Designing an antibody against a DUF4286 family protein

One aspartate stands out on our target, a DUF4286 family protein from Actinomycetota. It sits on an alanine-rich helix, where both chains of our starting antibody Fv converge on it.

Target: MPQAVYVVLTSPASPEREDEYNAWYDDVHLPEVTAVPGVTSARRYRMSEAQGRRFAELPGNHRYVALYHLDADDLAGVLDEIAARVADGRIVMSDALGADPAPVAVVFEAF

Starting design: VH: EVQLQQSGPGLVKPSQTLSLTCAISGDSLKKSLVYWNWIRQSPSRGLEWLGRTYLTFYDSNDYAVSVKSRITINPDTSKNQFSLQLNSVTPEDTAVYYCARQRVLMDFWFASIVFDVWGQGTMVTVSS VL: QAVVTQPASVSGSPGQSITISCTGTSSDIRGWKFVSWYQQHPGKAPKLIIYEASKRPSGISYRFSGSKSGNTASLTISGLQAEDEANYYCSSGRQGFSFGGGTKVTVL

This is the structural model for those sequences.
Amino acid sequence: MPQAVYVVLTSPASPEREDEYNAWYDDVHLPEVTAVPGVTSARRYRMSEAQGRRFAELPGNHRYVALYHLDADDLAGVLDEIAARVADGRIVMSDALGADPAPVAVVFEAF
Amino acid sequence: EVQLQQSGPGLVKPSQTLSLTCAISGDSLKKSLVYWNWIRQSPSRGLEWLGRTYLTFYDSNDYAVSVKSRITINPDTSKNQFSLQLNSVTPEDTAVYYCARQRVLMDFWFASIVFDVWGQGTMVTVSS
Amino acid sequence: QAVVTQPASVSGSPGQSITISCTGTSSDIRGWKFVSWYQQHPGKAPKLIIYEASKRPSGISYRFSGSKSGNTASLTISGLQAEDEANYYCSSGRQGFSFGGGTKVTVL
């Protein structure tokens, strides 16, 4: 079965809402996305100060990333199911999630 | 252009099974980010969602709690149709029944969902 | 399931603006981003006129506008015309979708 990593870069809506954003993401959103069949694990990371100025800025200058490991015959189907569950409320979204700059997402397949 | 054409009897006796069919033209029953729904309307309850089917990655049916014990929605991909069966009907099941397409609309990560195409409606009377 | 409430009727004269409210008591934090409005003339199927609280599908008159604040969504019909006489339903986008009870709009 194809294995992949789904990479999602996000930011809080404002500095004042960062604690709310992290609490929602960690306690509600991450478990709900991980419950989608084909999502095997997930973890969030904050940009490390250890990197200093070694590397270029990310798109949208996001400082948080969620990594979701995917293992499914139909990777596009997993992504579509995530979108469907966001639309129907089984995956809860928060106003504490920043919309501008927009979240950035990409999928990389293992080879 | 997507069209939903309903068929089925308009008169059903109490305790029997109500059966309706929705034929899809201009779209495919097995399509990502699309749900196929049954909704009914009566003067006493207004518009009432009954259930839906979703046939792509994870085939599943969702049913309204009020009818969950009596309802079945059956997709038929070979005929590009989906049906409603409602068992053990009473006069309170008298309504206009609609099939409807529900689409997930993507706007970055803020997906939304709408009933954008409706069948013509079928008046079903439950009476002796 | 979310419960949404609408007034039973609203009336106005031709050329006036009217507003229909849709109020939720739902615990759904996101519910009001996904509010949709449907118009239904007698004997016809409902027709989508507003989605995502304020967006119009192609072919829907600019006289129809939507907004939301807190637990209340609003549909405004400006320049009221006889053909606007219909029932109007709001719906939240949650699984198990709740329709409002409908509002009969009468053009005097």

That aspartate is D88, met by VH Y35, VH R52 and VL Q95, while CDR-H3 reaches past the helix to neighbouring loops and strands. Numbering is sequential along each chain; antibody residues carry VH or VL, and unmarked residues are the target's. All structures and binding changes here come from computation, with no measurement to confirm them. Each trial is compared with the reference, the best design so far.

1. We begin with VL R94T in CDR-L3, where the arginine only brushes D88, G89 and V92. The prediction is essentially unchanged, so the reference stays. Threonine gains a backbone-to-backbone hydrogen bond with G89 while VL Q95 leaves D88, perhaps an even trade.

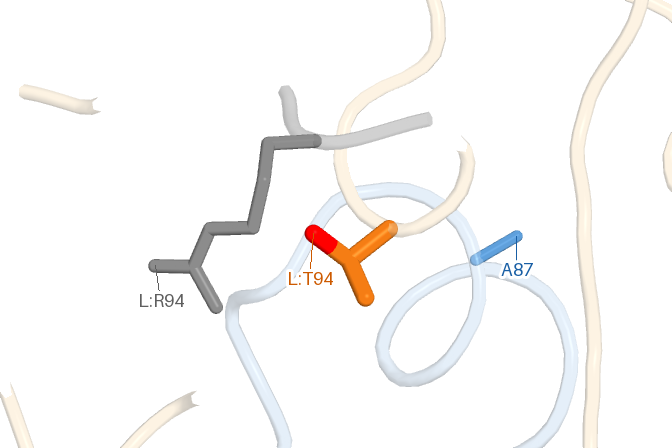
VL R94T near target A87, with the old binder laid onto the new pose; old side chains are gray, new ones orange and target residues blue. The close-ups each come from a single predicted structure, whose polar contacts are dashed; the text counts only contacts that most of the models share.

2. VH W109Y changes a CDR-H3 tryptophan lying against Y6, P103 and A105. This design comes out ahead in the prediction and becomes the reference. Tyrosine keeps Y6 and P103, adds V8 and M93, and hydrogen-bonds to H29. The smaller ring may simply be easier to accommodate; the hydrogen bond need not be the cause.

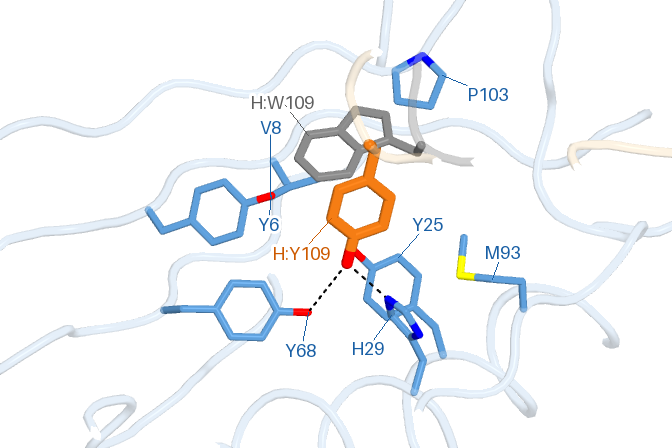
VH W109Y with target Y6, V8, H29, M93 and P103.

3. Now take VH Y109W + VL W32I. The tyrosine has the contacts just described, and the CDR-L1 tryptophan rests on A99. The modelled interface deteriorates, and we keep neither substitution. VH W109 lacks the H29 and M93 contacts, and VL I32 finds no steady partner. Undoing trial 2 probably contributes, leaving the cost of VL W32I unknown.

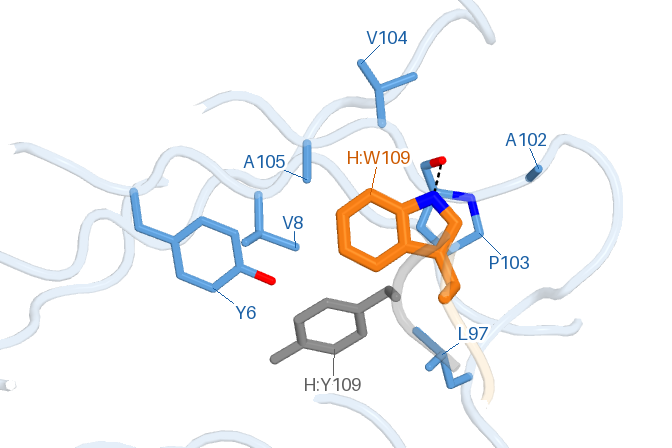
VH Y109W with target Y6, V8, P103 and A105.

4. VH F108M + VH I113L alters CDR-H3 residues that graze P103 and A87, respectively. The result is expected to be a stronger binder, and both go forward. Methionine remains peripheral, whereas leucine settles against A87 and D88, even as VH R52 loses its salt bridge to D88. Leucine's different branching may suit the helix, though we cannot divide the credit.

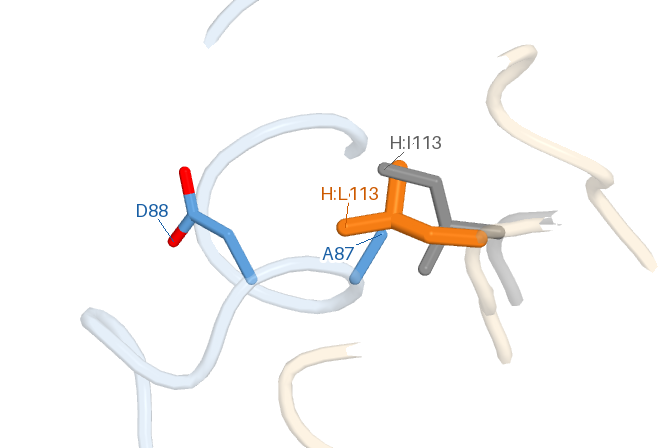
VH I113L beside target A87 and D88.

5. With VH A111L, we enlarge a CDR-H3 alanine nestled against A83, V86 and A87. It comes out behind in the prediction and is dropped. Leucine touches the same residues, but neighbouring VH F110 loses M93. Despite gains elsewhere, the extra bulk probably pushes the loop out of place.

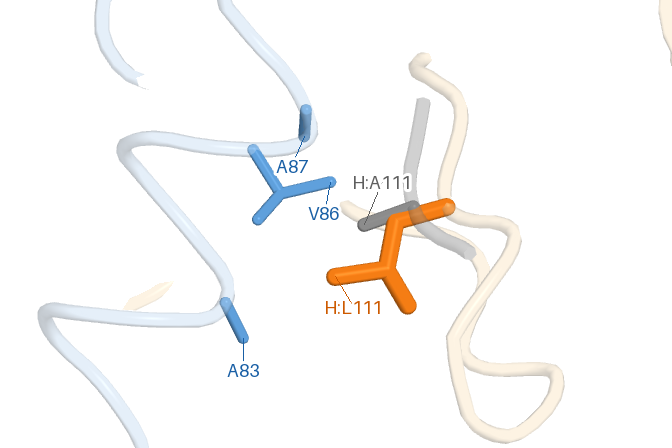
VH A111L against target A83, V86 and A87.

6. Next door, VH F110W replaces a phenylalanine lying among M93, L97, A99 and P103. The modelled interface improves, giving us a new reference. Tryptophan has the same partners, so its broader ring presumably covers this hydrophobic patch more fully.

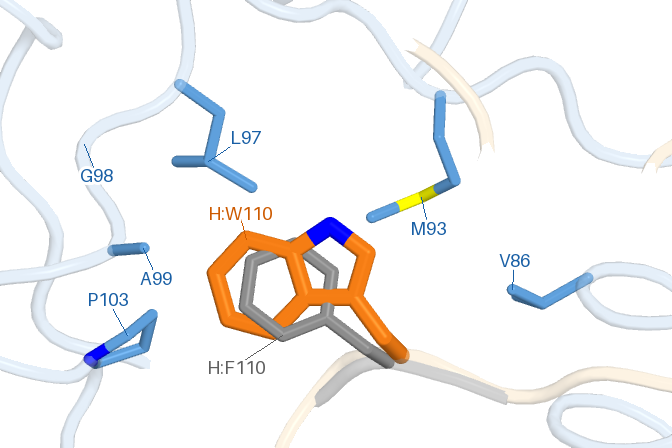
VH F110W among target M93, L97, A99 and P103.

7. VL Q95N shortens a CDR-L3 glutamine that now only skims A87 and D88. Predicted binding stays about level, and glutamine remains. Asparagine is just as loosely engaged, suggesting that the amide's reach matters little here.

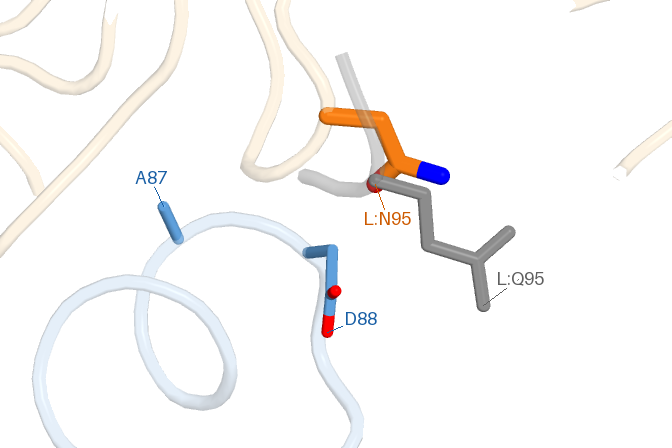
VL Q95N near target A87 and D88.

8. Consider VH Y35F + VH Y109V. The CDR-H1 tyrosine hydrogen-bonds to D88 and the A84 backbone; the CDR-H3 tyrosine bonds to H29 and contacts V8, M93, L97 and P103. In the prediction the pair comes out ahead, so we adopt both. Those hydrogen bonds vanish, leaving VH F35 on A84 and VH V109 on P103. The contacts do not explain the gain, although burying a hydroxyl costs hydration that its bonds may barely repay.

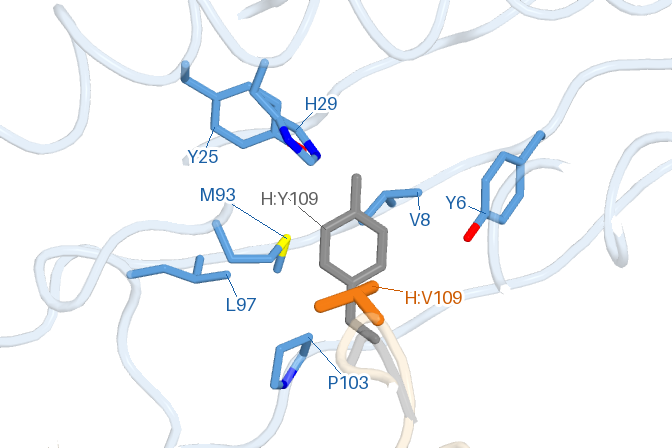
VH Y109V with target V8, H29, M93, L97 and P103.

9. VH L33K + VH L113I replaces the CDR-H1 leucine on D80 and the CDR-H3 leucine on A87 and D88. We get a design expected to be a much weaker binder, and discard it. Lysine forms a salt bridge with D80, but isoleucine hardly reaches A87. Either substitution could be responsible; the new charge pair does not rescue the combination.

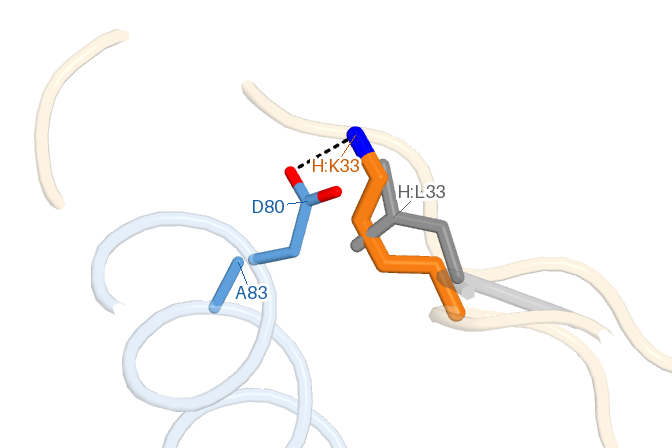
VH L33K beside target D80 and A83.

10. In CDR-H2, VH S60Y changes a serine with no steady target contact. The variant is expected to be a stronger binder and takes over as the reference. Tyrosine lies against R90, and VH R52 now leans on D88. An aromatic ring pairs well with arginine's flat, charged group, which plausibly extends the interface.

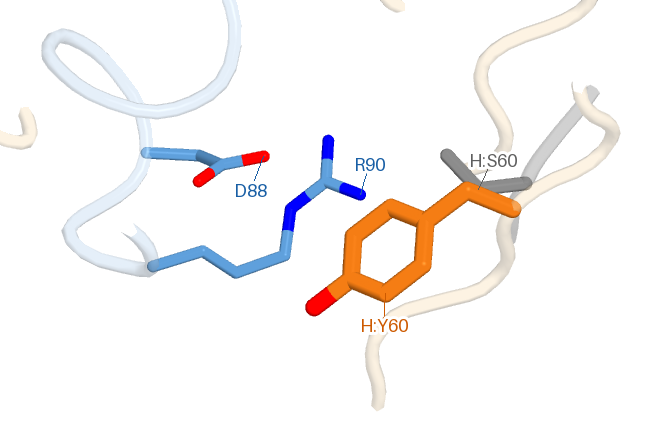
VH S60Y with target D88 and R90.

11. VH F35R puts a charge where phenylalanine rests on A84 and D88. The modelled interface deteriorates sharply, so phenylalanine stays. The arginine ends up close to R90 without a salt bridge to D88, while VH Y60 loses R90 and VH R52 loses D88. Repulsion between like charges is the likely culprit.

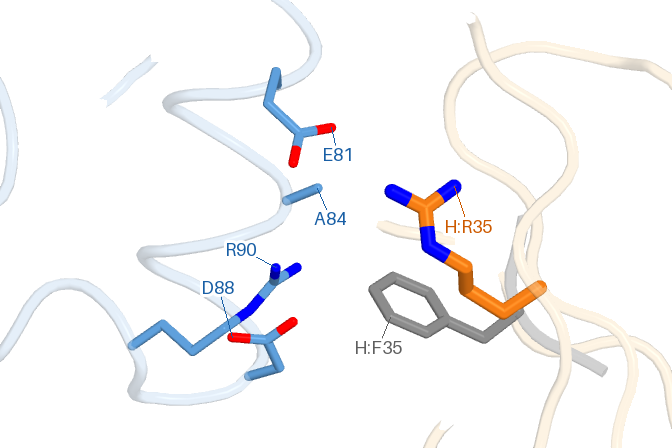
VH F35R among target E81, A84, D88 and R90.

12. VH F35Y returns the hydroxyl to that same ring on A84 and D88. The prediction barely moves, and the reference holds. The hydrogen bonds to D88 and the A84 backbone reappear, apparently without net benefit. This suggests that VH Y109V drove the gain in trial 8, although the background has since changed.

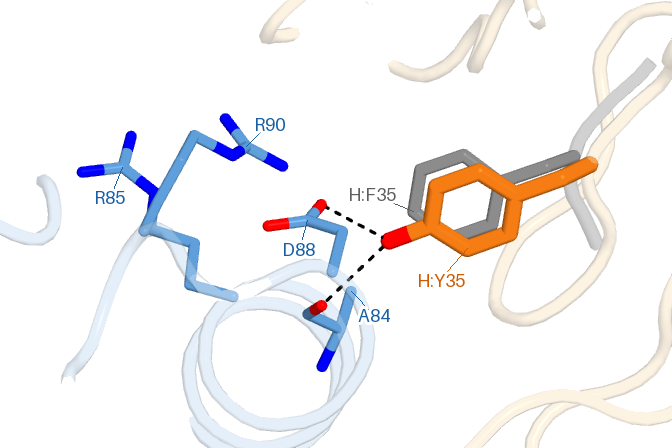
VH F35Y with target A84, R85, D88 and R90.

13. VH A111G removes the methyl group facing A83, V86 and A87. This is expected to be a weaker binder, and we retain alanine. Glycine scarcely meets the helix, and VH W110 shifts from G98 and A99 toward V86. Lost packing and added flexibility may both contribute; given trial 5, alanine seems the best-fitting size.

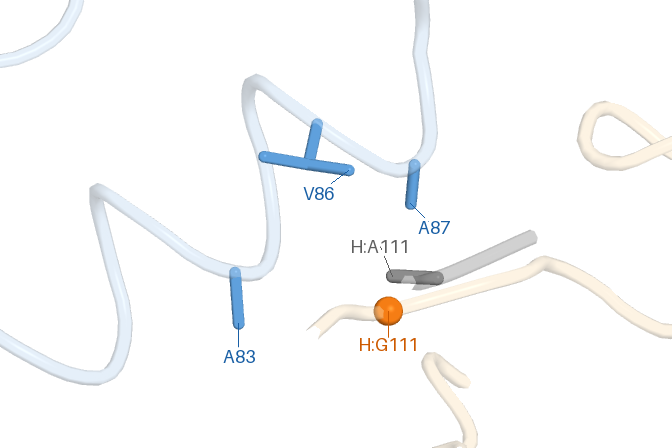
VH A111G facing target A83, V86 and A87.

14. In VH V109A + VH L113N, the outgoing valine touches P103, and the leucine touches A87 and D88. The pair comes out far behind in the prediction and is set aside. Alanine still meets P103, while asparagine trades leucine's packing for a hydrogen bond to the A87 backbone. Reduced nonpolar contact is a plausible cause, though neither substitution is tested alone.

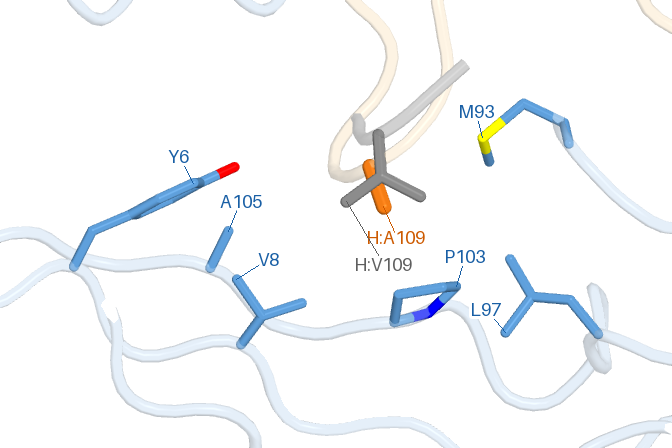
VH V109A with target Y6, V8, P103 and A105.

15. VH L33S + VL I29L changes the leucine on D80 and a CDR-L1 isoleucine just within reach of D95. Here the modelled interface deteriorates, leaving the reference in place. Serine only grazes D80 and VL L29 has no lasting contact, though VH Y54 gains a hydrogen bond to E81. Lost cover over the helix may be the cost, but the VL substitution could also matter.

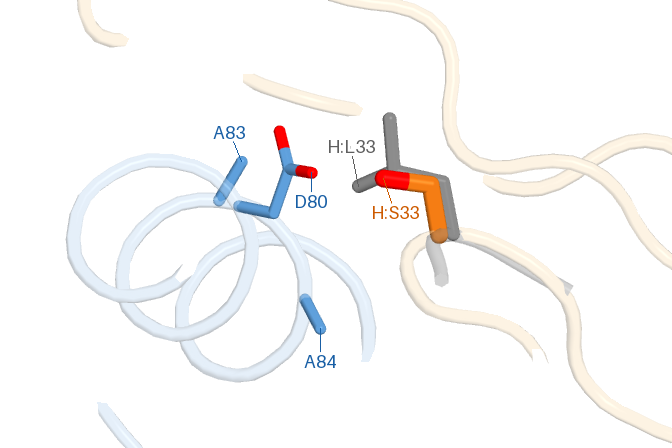
VH L33S near target D80, A83 and A84.

16. VH F57M replaces a CDR-H2 phenylalanine sitting on G77. The designs are about even in the prediction, and we keep the reference. Methionine makes no steady contact, so the ring's touch on G77 probably contributes little.

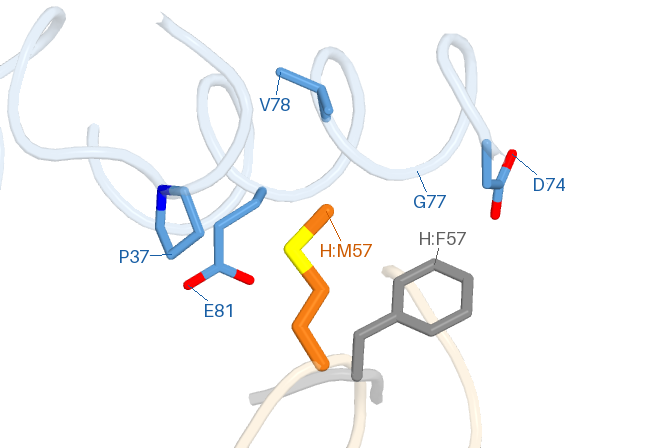
VH F57M near target P37, D74, G77, V78 and E81.

The best design is the one from trial 10, carrying VH Y35F + S60Y + F108M + W109V + F110W + I113L with VL unchanged. It is predicted to bind far better than the start, with a confidently modelled interface.

Final design: VH: EVQLQQSGPGLVKPSQTLSLTCAISGDSLKKSLVFWNWIRQSPSRGLEWLGRTYLTFYDYNDYAVSVKSRITINPDTSKNQFSLQLNSVTPEDTAVYYCARQRVLMDMVWASLVFDVWGQGTMVTVSS VL: QAVVTQPASVSGSPGQSITISCTGTSSDIRGWKFVSWYQQHPGKAPKLIIYEASKRPSGISYRFSGSKSGNTASLTISGLQAEDEANYYCSSGRQGFSFGGGTKVTVL

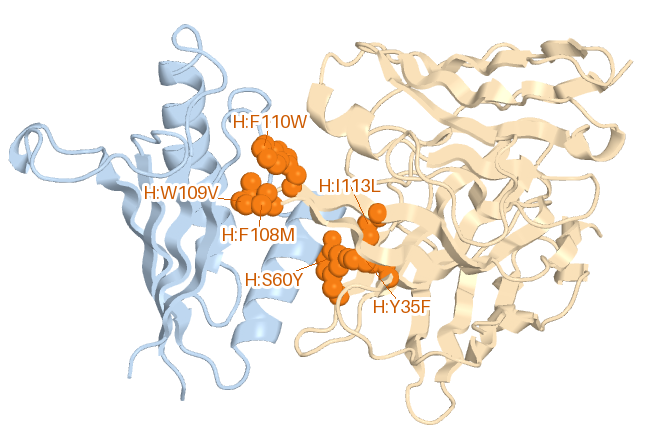
The final complex, with the target pale blue, the binder pale orange and side chains that differ from the start as orange spheres.

So what does this target want? The predictions favor closely fitted, largely nonpolar side chains, especially in CDR-H3: tryptophan at VH 110 over M93, L97, A99 and P103, alanine at VH 111 against the helix, and probably a compact valine at VH 109 on P103. Around D88 and R90 they favor aromatic rings, with phenylalanine or tyrosine at VH 35 and tyrosine at VH 60. Leucines at VH 33 and VH 113 look worth keeping, though that evidence comes only from paired substitutions. VH 57, VL 94 and VL 95 tolerate the replacements tried.

The predictions disfavor arginine at VH 35, close to R90, and either enlarging or removing the side chain at VH 111. They also caution against giving up packing for a hydrogen bond or salt bridge: even at D88, fit appears to count for more than polar pairing.